# Substitutions in a minibinder against calpastatin

Target, calpastatin (possibly a single domain): MSDRHDLQRFVSAQETVWQQVIAELRSGHKRTHWMWFVFPQLQGLGHSAMARRYAISGLDEATAYLEHELLGSRLKTCCEIVNSLEGASVAQVFGHPDDLKFHSSMTLFAHVAGEQSPYQAALIKYFNGQEDAQTLRLLKQ

Starting minibinder: MLSEEEKREKIKQATKEYVEDLIRATAEFKTRMSIVENGEETPFTSKVVEDMFIESLKDARIKFIYEVKEILEN

Folding the sequences together gives this model.
């Protein structure tokens, strides 16, 4: 089984915009539309075609995502850039509703990567250590 | 608490940002659709490009409505 989750959909989408993603995150202001496939969420949170296309089906896929050499390193890089920003809230960086997507994405990947991860650090820095309740509810199903 | 003049100026700025978001979403759509129509290499079908555009417009509207509500409630 080479890619049973079709993680290639993320690789392909990110390839078109990767330098722009990094530039926007480093500036502290997201300006273009890439949230769905750069900070993916657990299935069940979004109802749009894009949200469903890039939804993470569960912990098995989230684990595979983090273990993927390219995708795992890219998510870590993006998260570390966001964690390095000073003087900005996630609402200022991402805008509403993308700030909520960031919260849910960091909650999902912190569950997989654990307390020493940059994803947990993001929850601590930006959300007072609070996990996204909707993501937690869906993980219990 | 914001004065009426402060509210008006903040709404003007939010409106400008909304228009800029729409212009940017349209430019992204045109670029991506041109790549598809010209047969150039892309991971996106025309349907996916359309879905990206539609959701970008919805997100811009949600952001604008949220910002205006915050301004008016201060």
């Amino acid at each position: 089984m080479s890619d049973r989750h079709d993680l290639q959909r993320f690789v392909s989408a990110q390839e078109t915009v990767w330098q722009q993603v990094i530039a926007e995150l480093r500036s502290g202001h997201k300006r273009t539309h890439w949230m769905w496939f750069v900070f993916p969420q657990l299935q069940g949170l979004g109802h749009s075609a894009m949200a469903r296309r890039y939804a993470i089906s569960g912990l098995d896929e989230a684990t595979a995502y983090l273990e993927h050499e390219l995708l795992g390193s890219r998510l870590k890089t993006c998260c570390e850039i966001v964690n390095s920003l000073e003087g900005a809230s996630v609402a200022q960086v991402f805008g509403h509703p993308d700030d909520l997507k960031f919260h849910s994405s960091m909650t999902l990947f912190a569950h997989v990567a654990g307390e020493q991860s940059p994803y947990q650090a993001a929850l601590i820095k930006y959300f007072n250590g609070q996990e996204d309740a909707q993501t937690l509810r869906l993980l219990k199903q | 608490m914001l004065s009426e003049e402060e509210k008006r100026e903040k709404i003007k700025q939010a409106t400008k940002e909304y228009v800029e978001d729409l212009i940017r979403a349209t430019a992204e759509f045109k670029t991506r659709m041109s790549i598809v129509e010209n047969g150039e290499e892309t991971p996106f079908t025309s349907k996916v490009v359309e879905d990206m555009f539609i959701e970008s417009l919805k997100d811009a509207r949600i952001k604008f409505i949220y910002e205006v509500k915050e301004i008016l409630e201060n």

All structures and binding effects described here were computed, not measured.

## Trial 1: p.Arg24Glu

The substitution p.Arg24Glu was predicted to impair binding. Arg24, in the binder's first helix, had packed against target Arg31, bringing like charges together. Glutamate might seem the natural remedy, but the variant could not be placed reliably on the target. Perhaps the arginine's long aliphatic stem mattered more than its charge.

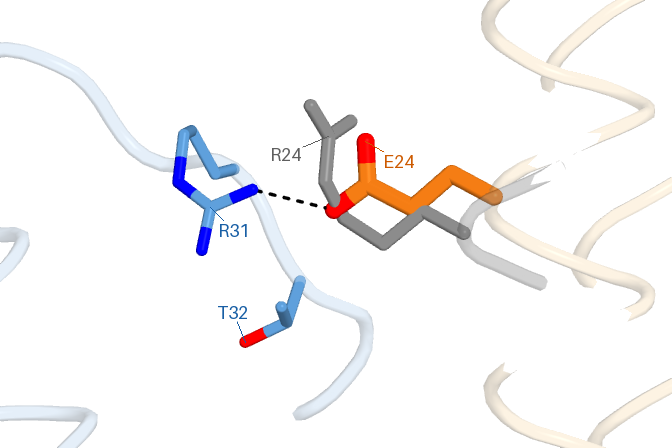
Binder p.Arg24Glu near target Arg31 and Thr32, with the old side chain in gray, the new in orange and target residues in blue. Here and below, any dashes link polar atoms that lie close in one sampled model; only those that persist from model to model count as bonds in the text.

## Trial 2: p.Phe44Tyr

With p.Phe44Tyr, the design underperformed badly in silico. Phe44, in the binder's loop between the helices, had rested on target Ala13, and the tyrosine variant had no dependable pose. A hydroxyl is costly to bury without a partner, which may have been the difficulty at this apolar contact.

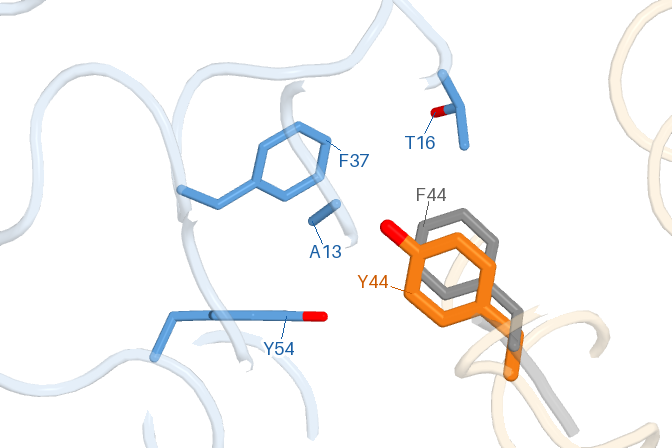
Binder p.Phe44Tyr, laid onto the earlier design's pose, with target Ala13, Thr16, Phe37 and Tyr54.

## Trial 3: p.Phe44Trp

At the same position, p.Phe44Trp was expected to hurt, though less than tyrosine. Again no convincing complex emerged. Both replacements add bulk and a polar group, so the site by target Ala13 seemed to prefer a plain phenyl ring. Size alone would not explain why the larger tryptophan cost less.

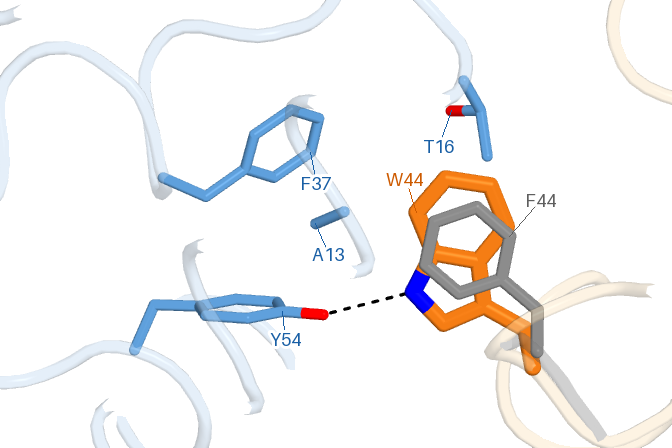
Binder p.Phe44Trp with target Ala13, Thr16, Phe37 and Tyr54.

## Trial 4: p.Thr45Ser/p.Glu55Asp

The pair p.Thr45Ser/p.Glu55Asp was predicted to improve binding greatly and became the incumbent. Binder loop position 45 made no stable target contact with either residue. In the second helix, Glu55 had hydrogen-bonded to target Trp36 and Ser48, packed on Trp36 and formed a salt bridge with Lys101. Asp55 gave up the salt bridge, kept the rest and added packing against target Met50. Elsewhere, binder Arg24 stopped packing on target Arg31.

The shorter acid may have let the helix sit more snugly, although a contribution from Ser45 could not be excluded.

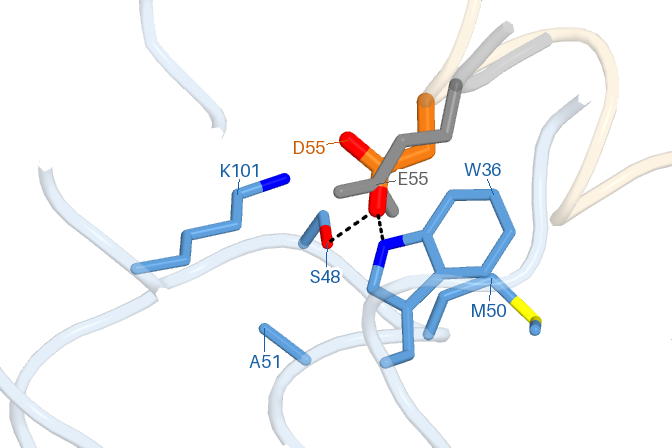
Binder p.Glu55Asp with target Trp36, Ser48, Met50, Ala51 and Lys101.

## Trial 5: p.Val48Asp

Adding p.Val48Asp gave a design that outperformed the incumbent in silico and replaced it. Val48, in the binder's second helix, had simply packed against target Arg53, whereas Asp48 formed a salt bridge with it. Binder Asp51 lost its own bridge to that arginine, and binder Arg24 again lay near the like charge of target Arg31. The net gain suggested that position 48 was the better place from which to meet Arg53.

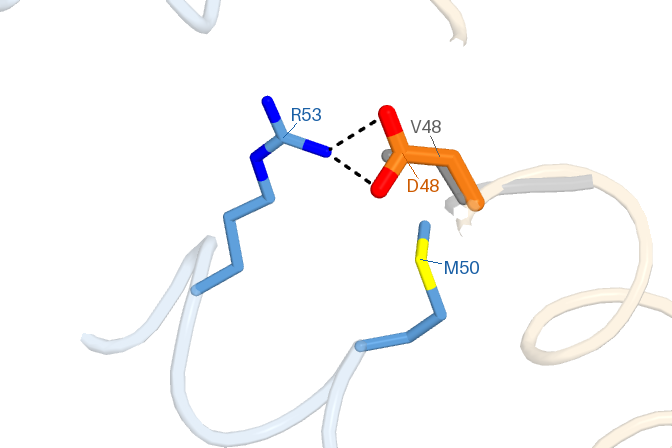
Binder p.Val48Asp with target Met50 and Arg53.

## Trial 6: p.Arg24Glu/p.Glu28Leu

A large loss of binding was predicted for p.Arg24Glu/p.Glu28Leu, and the pose became uncertain. Glu28, one turn along the binder's first helix from Arg24, had packed on target His33 and hydrogen-bonded to its side chain and backbone. A leucine side chain cannot make such bonds. However, Glu24 had already been unfavorable alone, so the leucine's share of the loss was unclear.

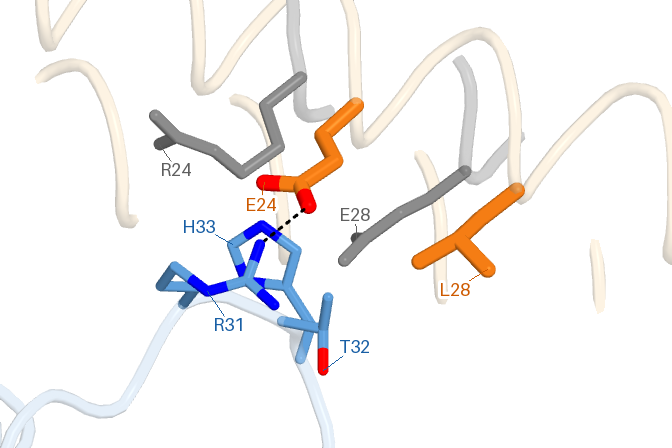
Binder p.Arg24Glu/p.Glu28Leu with target Arg31, Thr32 and His33.

## Trial 7: p.Ser3Thr

Predicted binding was essentially unchanged by p.Ser3Thr, which was not kept. Neither residue engaged the target from this spot near the binder's N-terminus. Binder Arg24 acquired a hydrogen bond to the backbone of target Arg31, without evident benefit.

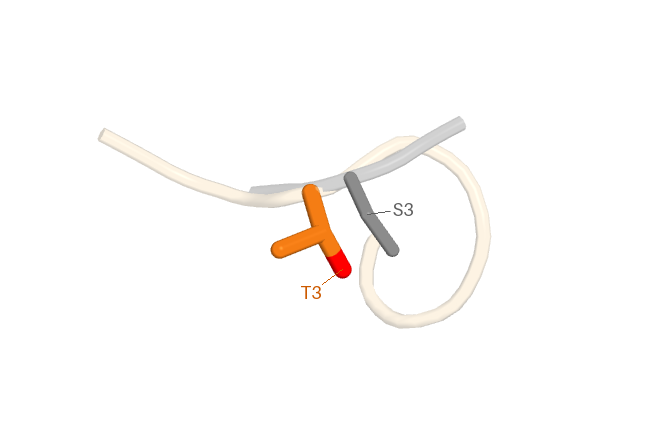
Binder p.Ser3Thr, with no target residue close enough to draw.

## Trial 8: p.Phe64His

The p.Phe64His variant performed about as well as the incumbent in silico and was set aside. Position 64, in the binder's second helix, had no persistent target contact before or after. The same Arg24 hydrogen bond appeared, probably reflecting a mobile arginine more than either distant substitution.

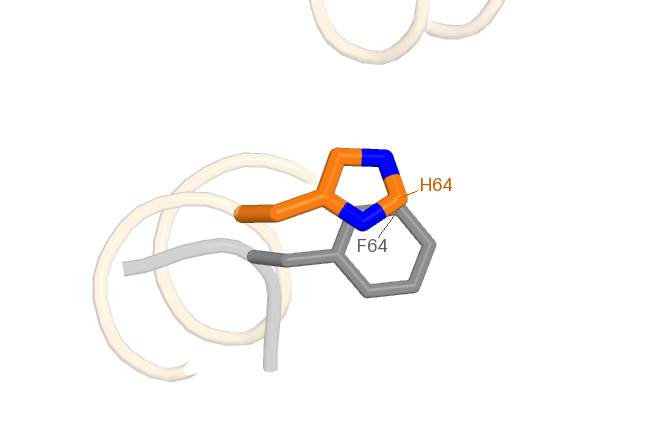
Binder p.Phe64His, with no target residue within drawing range.

## Trial 9: p.Glu28Tyr/p.Tyr66Leu

Together, p.Glu28Tyr/p.Tyr66Leu were expected to hurt severely. No reliable binding mode remained. The binder had lost the carboxylate that bonded to target His33 and, late in its second helix, the ring that packed on target His96. Either could have been responsible, though this was the second large loss involving Glu28.

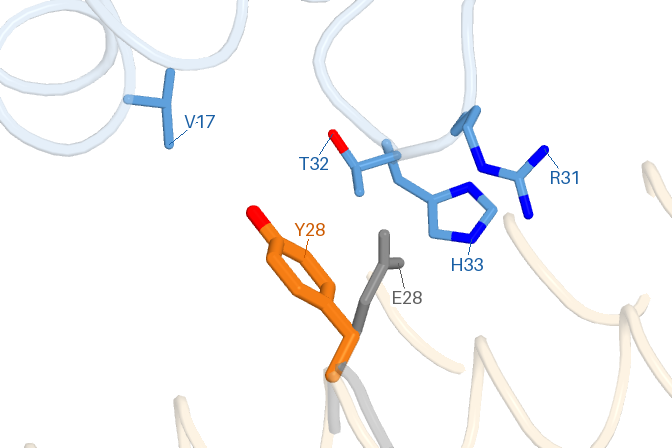
Binder p.Glu28Tyr with target Val17, Arg31, Thr32 and His33.

## Trial 10: p.Asp51Ile/p.Lys63Tyr

The combination p.Asp51Ile/p.Lys63Tyr, both in the binder's second helix, was predicted to impair binding sharply. Asp51 had packed against target Ala49 and Met50, while Lys63 only grazed target His96. The variant could not be positioned with confidence. Branched isoleucine may have fitted poorly in the more intimate contact, but the two effects were not separated.

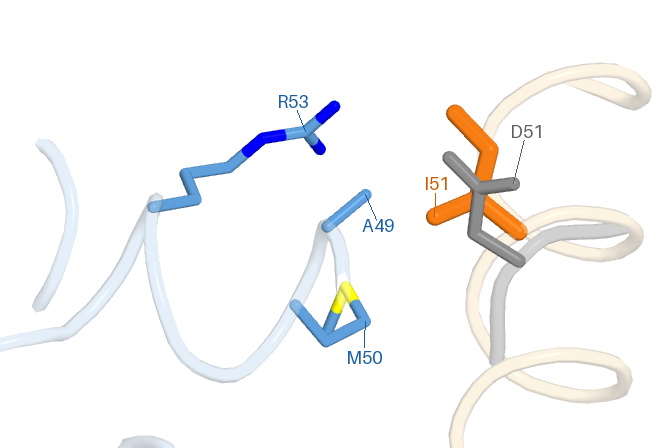
Binder p.Asp51Ile with target Ala49, Met50 and Arg53.

## Trial 11: p.Asp55Gln

On its own, p.Asp55Gln underperformed by a wide margin in silico. Binder Asp55 had hydrogen-bonded to target Trp36 and Ser48 and packed on Trp36 and Met50, and with glutamine no trustworthy pose was found. Glutamine can hydrogen-bond too, but it is longer and neutral, which suggested that the site favored a compact carboxylate.

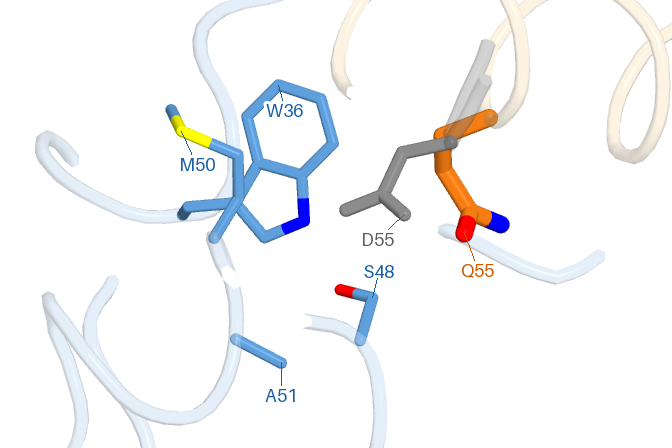
Binder p.Asp55Gln with target Trp36, Ser48, Met50 and Ala51.

## Trial 12: p.Arg24Ile

Binding was predicted to improve with p.Arg24Ile, and this design became the incumbent. Where the binder's arginine had lain against target Arg31, Ile24 packed on target Thr32. Binder Ser56 lost a hydrogen bond to target His33, apparently an affordable cost. Isoleucine and glutamate both removed the clash of positive charges, yet only isoleucine was favored, so apolar packing was the likelier requirement.

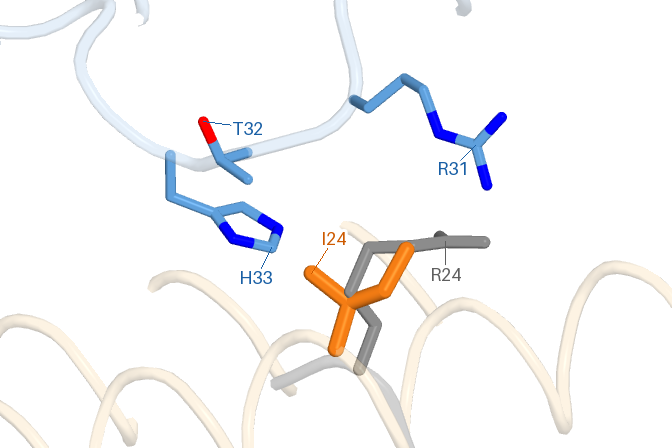
Binder p.Arg24Ile with target Arg31, Thr32 and His33.

## Trial 13: p.Glu41Pro/p.Ile62Glu

The pair p.Glu41Pro/p.Ile62Glu was expected neither to help nor to hurt, and the incumbent stood. Binder loop position 41 had no lasting target contact in either form. In the second helix, Ile62 had packed on target Pro97. Glu62 preserved that contact and also packed against and hydrogen-bonded to target His96. The cost of desolvating a carboxylate may have offset the new bond.

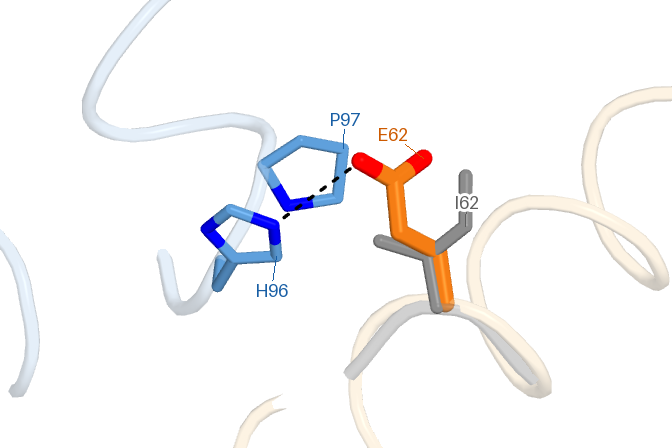
Binder p.Ile62Glu with target His96 and Pro97.

## Trial 14: p.Ala60Val

No appreciable change in binding was predicted for p.Ala60Val, so it was not carried forward. Ala60, in the binder's second helix, had made no consistent target contact. Valine just brushed target His33, presumably too lightly to matter.

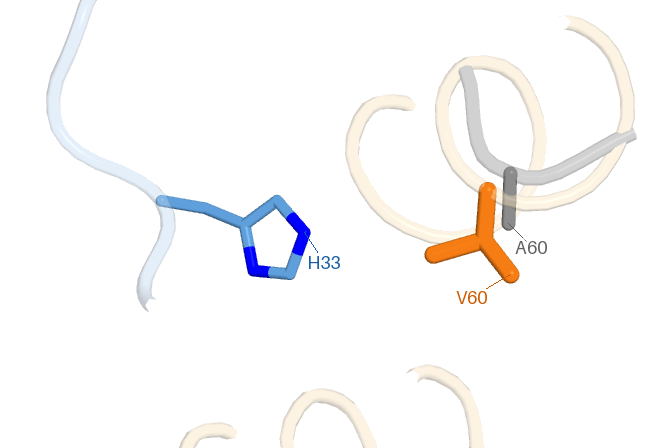
Binder p.Ala60Val with target His33.

## Trial 15: p.Asp55Glu/p.Ser56Arg

The p.Asp55Glu/p.Ser56Arg variant fell far short of the incumbent in silico. Locally it looked attractive. Binder Glu55 kept the contacts with target Trp36 and Ser48 and recovered the salt bridge to Lys101. Its neighbor Arg56 packed on target His33, as the serine had, and added a hydrogen bond to the backbone of target Arg31.

Elsewhere, however, binder Ile24, Phe44 and Asp51 lost their packing on target Thr32, Thr16 and Ala49, respectively. Longer side chains in the middle of the interface may have propped the surfaces apart. That reading agreed with the other trials at position 55, though Arg56 could equally have been the cause.

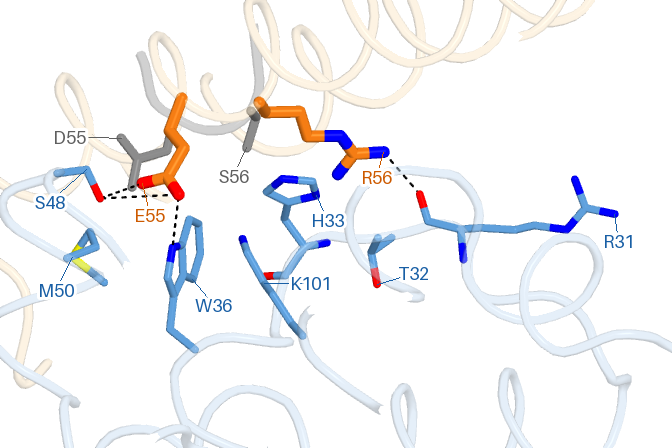
Binder p.Asp55Glu/p.Ser56Arg with target Arg31, Thr32, His33, Trp36, Ser48, Met50 and Lys101.

## Trial 16: p.Ala60Val/p.Ile62Glu

Combining p.Ala60Val/p.Ile62Glu left predicted binding about where it was, and neither was retained. Binder Val60 again skimmed target His33, and Glu62 repeated its contacts with target His96 and Pro97. Binder Arg32, in the first helix, lost a hydrogen bond to the His33 backbone, which may have canceled any small gain.

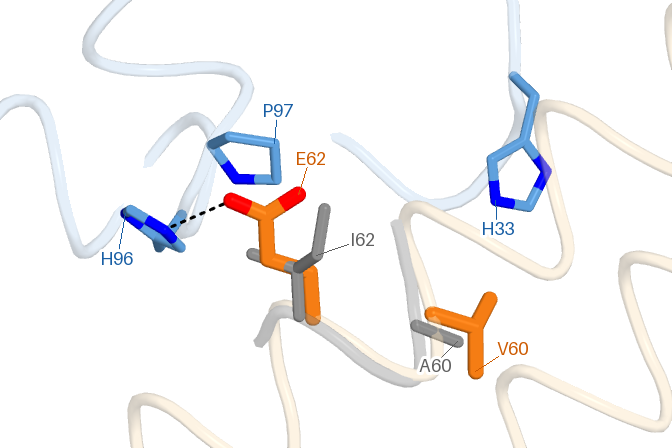
Binder p.Ala60Val/p.Ile62Glu with target His33, His96 and Pro97.

## The final design and what the target favored

The best design, from trial 12, carried p.Arg24Ile/p.Thr45Ser/p.Val48Asp/p.Glu55Asp. It far outperformed the starting binder in silico, and its interface was predicted with confidence.

Final minibinder: MLSEEEKREKIKQATKEYVEDLIIATAEFKTRMSIVENGEETPFSSKDVEDMFIDSLKDARIKFIYEVKEILEN

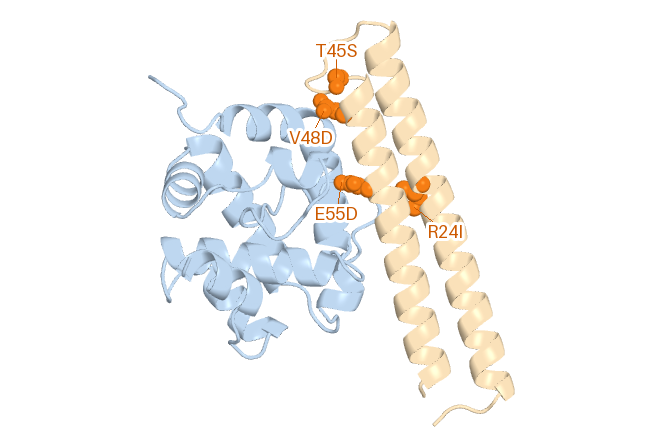
The final complex, with the target in pale blue, the binder in pale orange and side chains that differ from the start as orange spheres.

Along the binder's second helix, the predictions favored short acids: Asp55 to hydrogen-bond with target Trp36 and Ser48, and Asp48 to pair with target Arg53. Binder Asp51 and Met52 packed around target Met50, and the small Ser56 lay against target His33. Farther along, binder Asp59 bridged to target Lys101 despite the nearby Asp98, and binder Tyr66 covered target His96. Position 62, against target Pro97, accepted isoleucine or glutamate.

In the first helix, the predictions favored an apolar residue at 24 against target Thr32, with binder Glu28 and Arg32 hydrogen-bonding to target His33. In the loop, they favored phenylalanine at 44, packed on target Ala13, Thr16 and Phe37, beside binder Pro43 on target Ser12 and Thr16.

They argued against a charge at binder position 24, larger or more polar rings at 44, and longer side chains at 55. Replacing binder Glu28, Asp51, Ser56, Lys63 or Tyr66 also looked risky, though each was tested only in a pair. An extra hydrogen bond or salt bridge was not in itself enough to improve predicted binding, least of all when packing was lost elsewhere.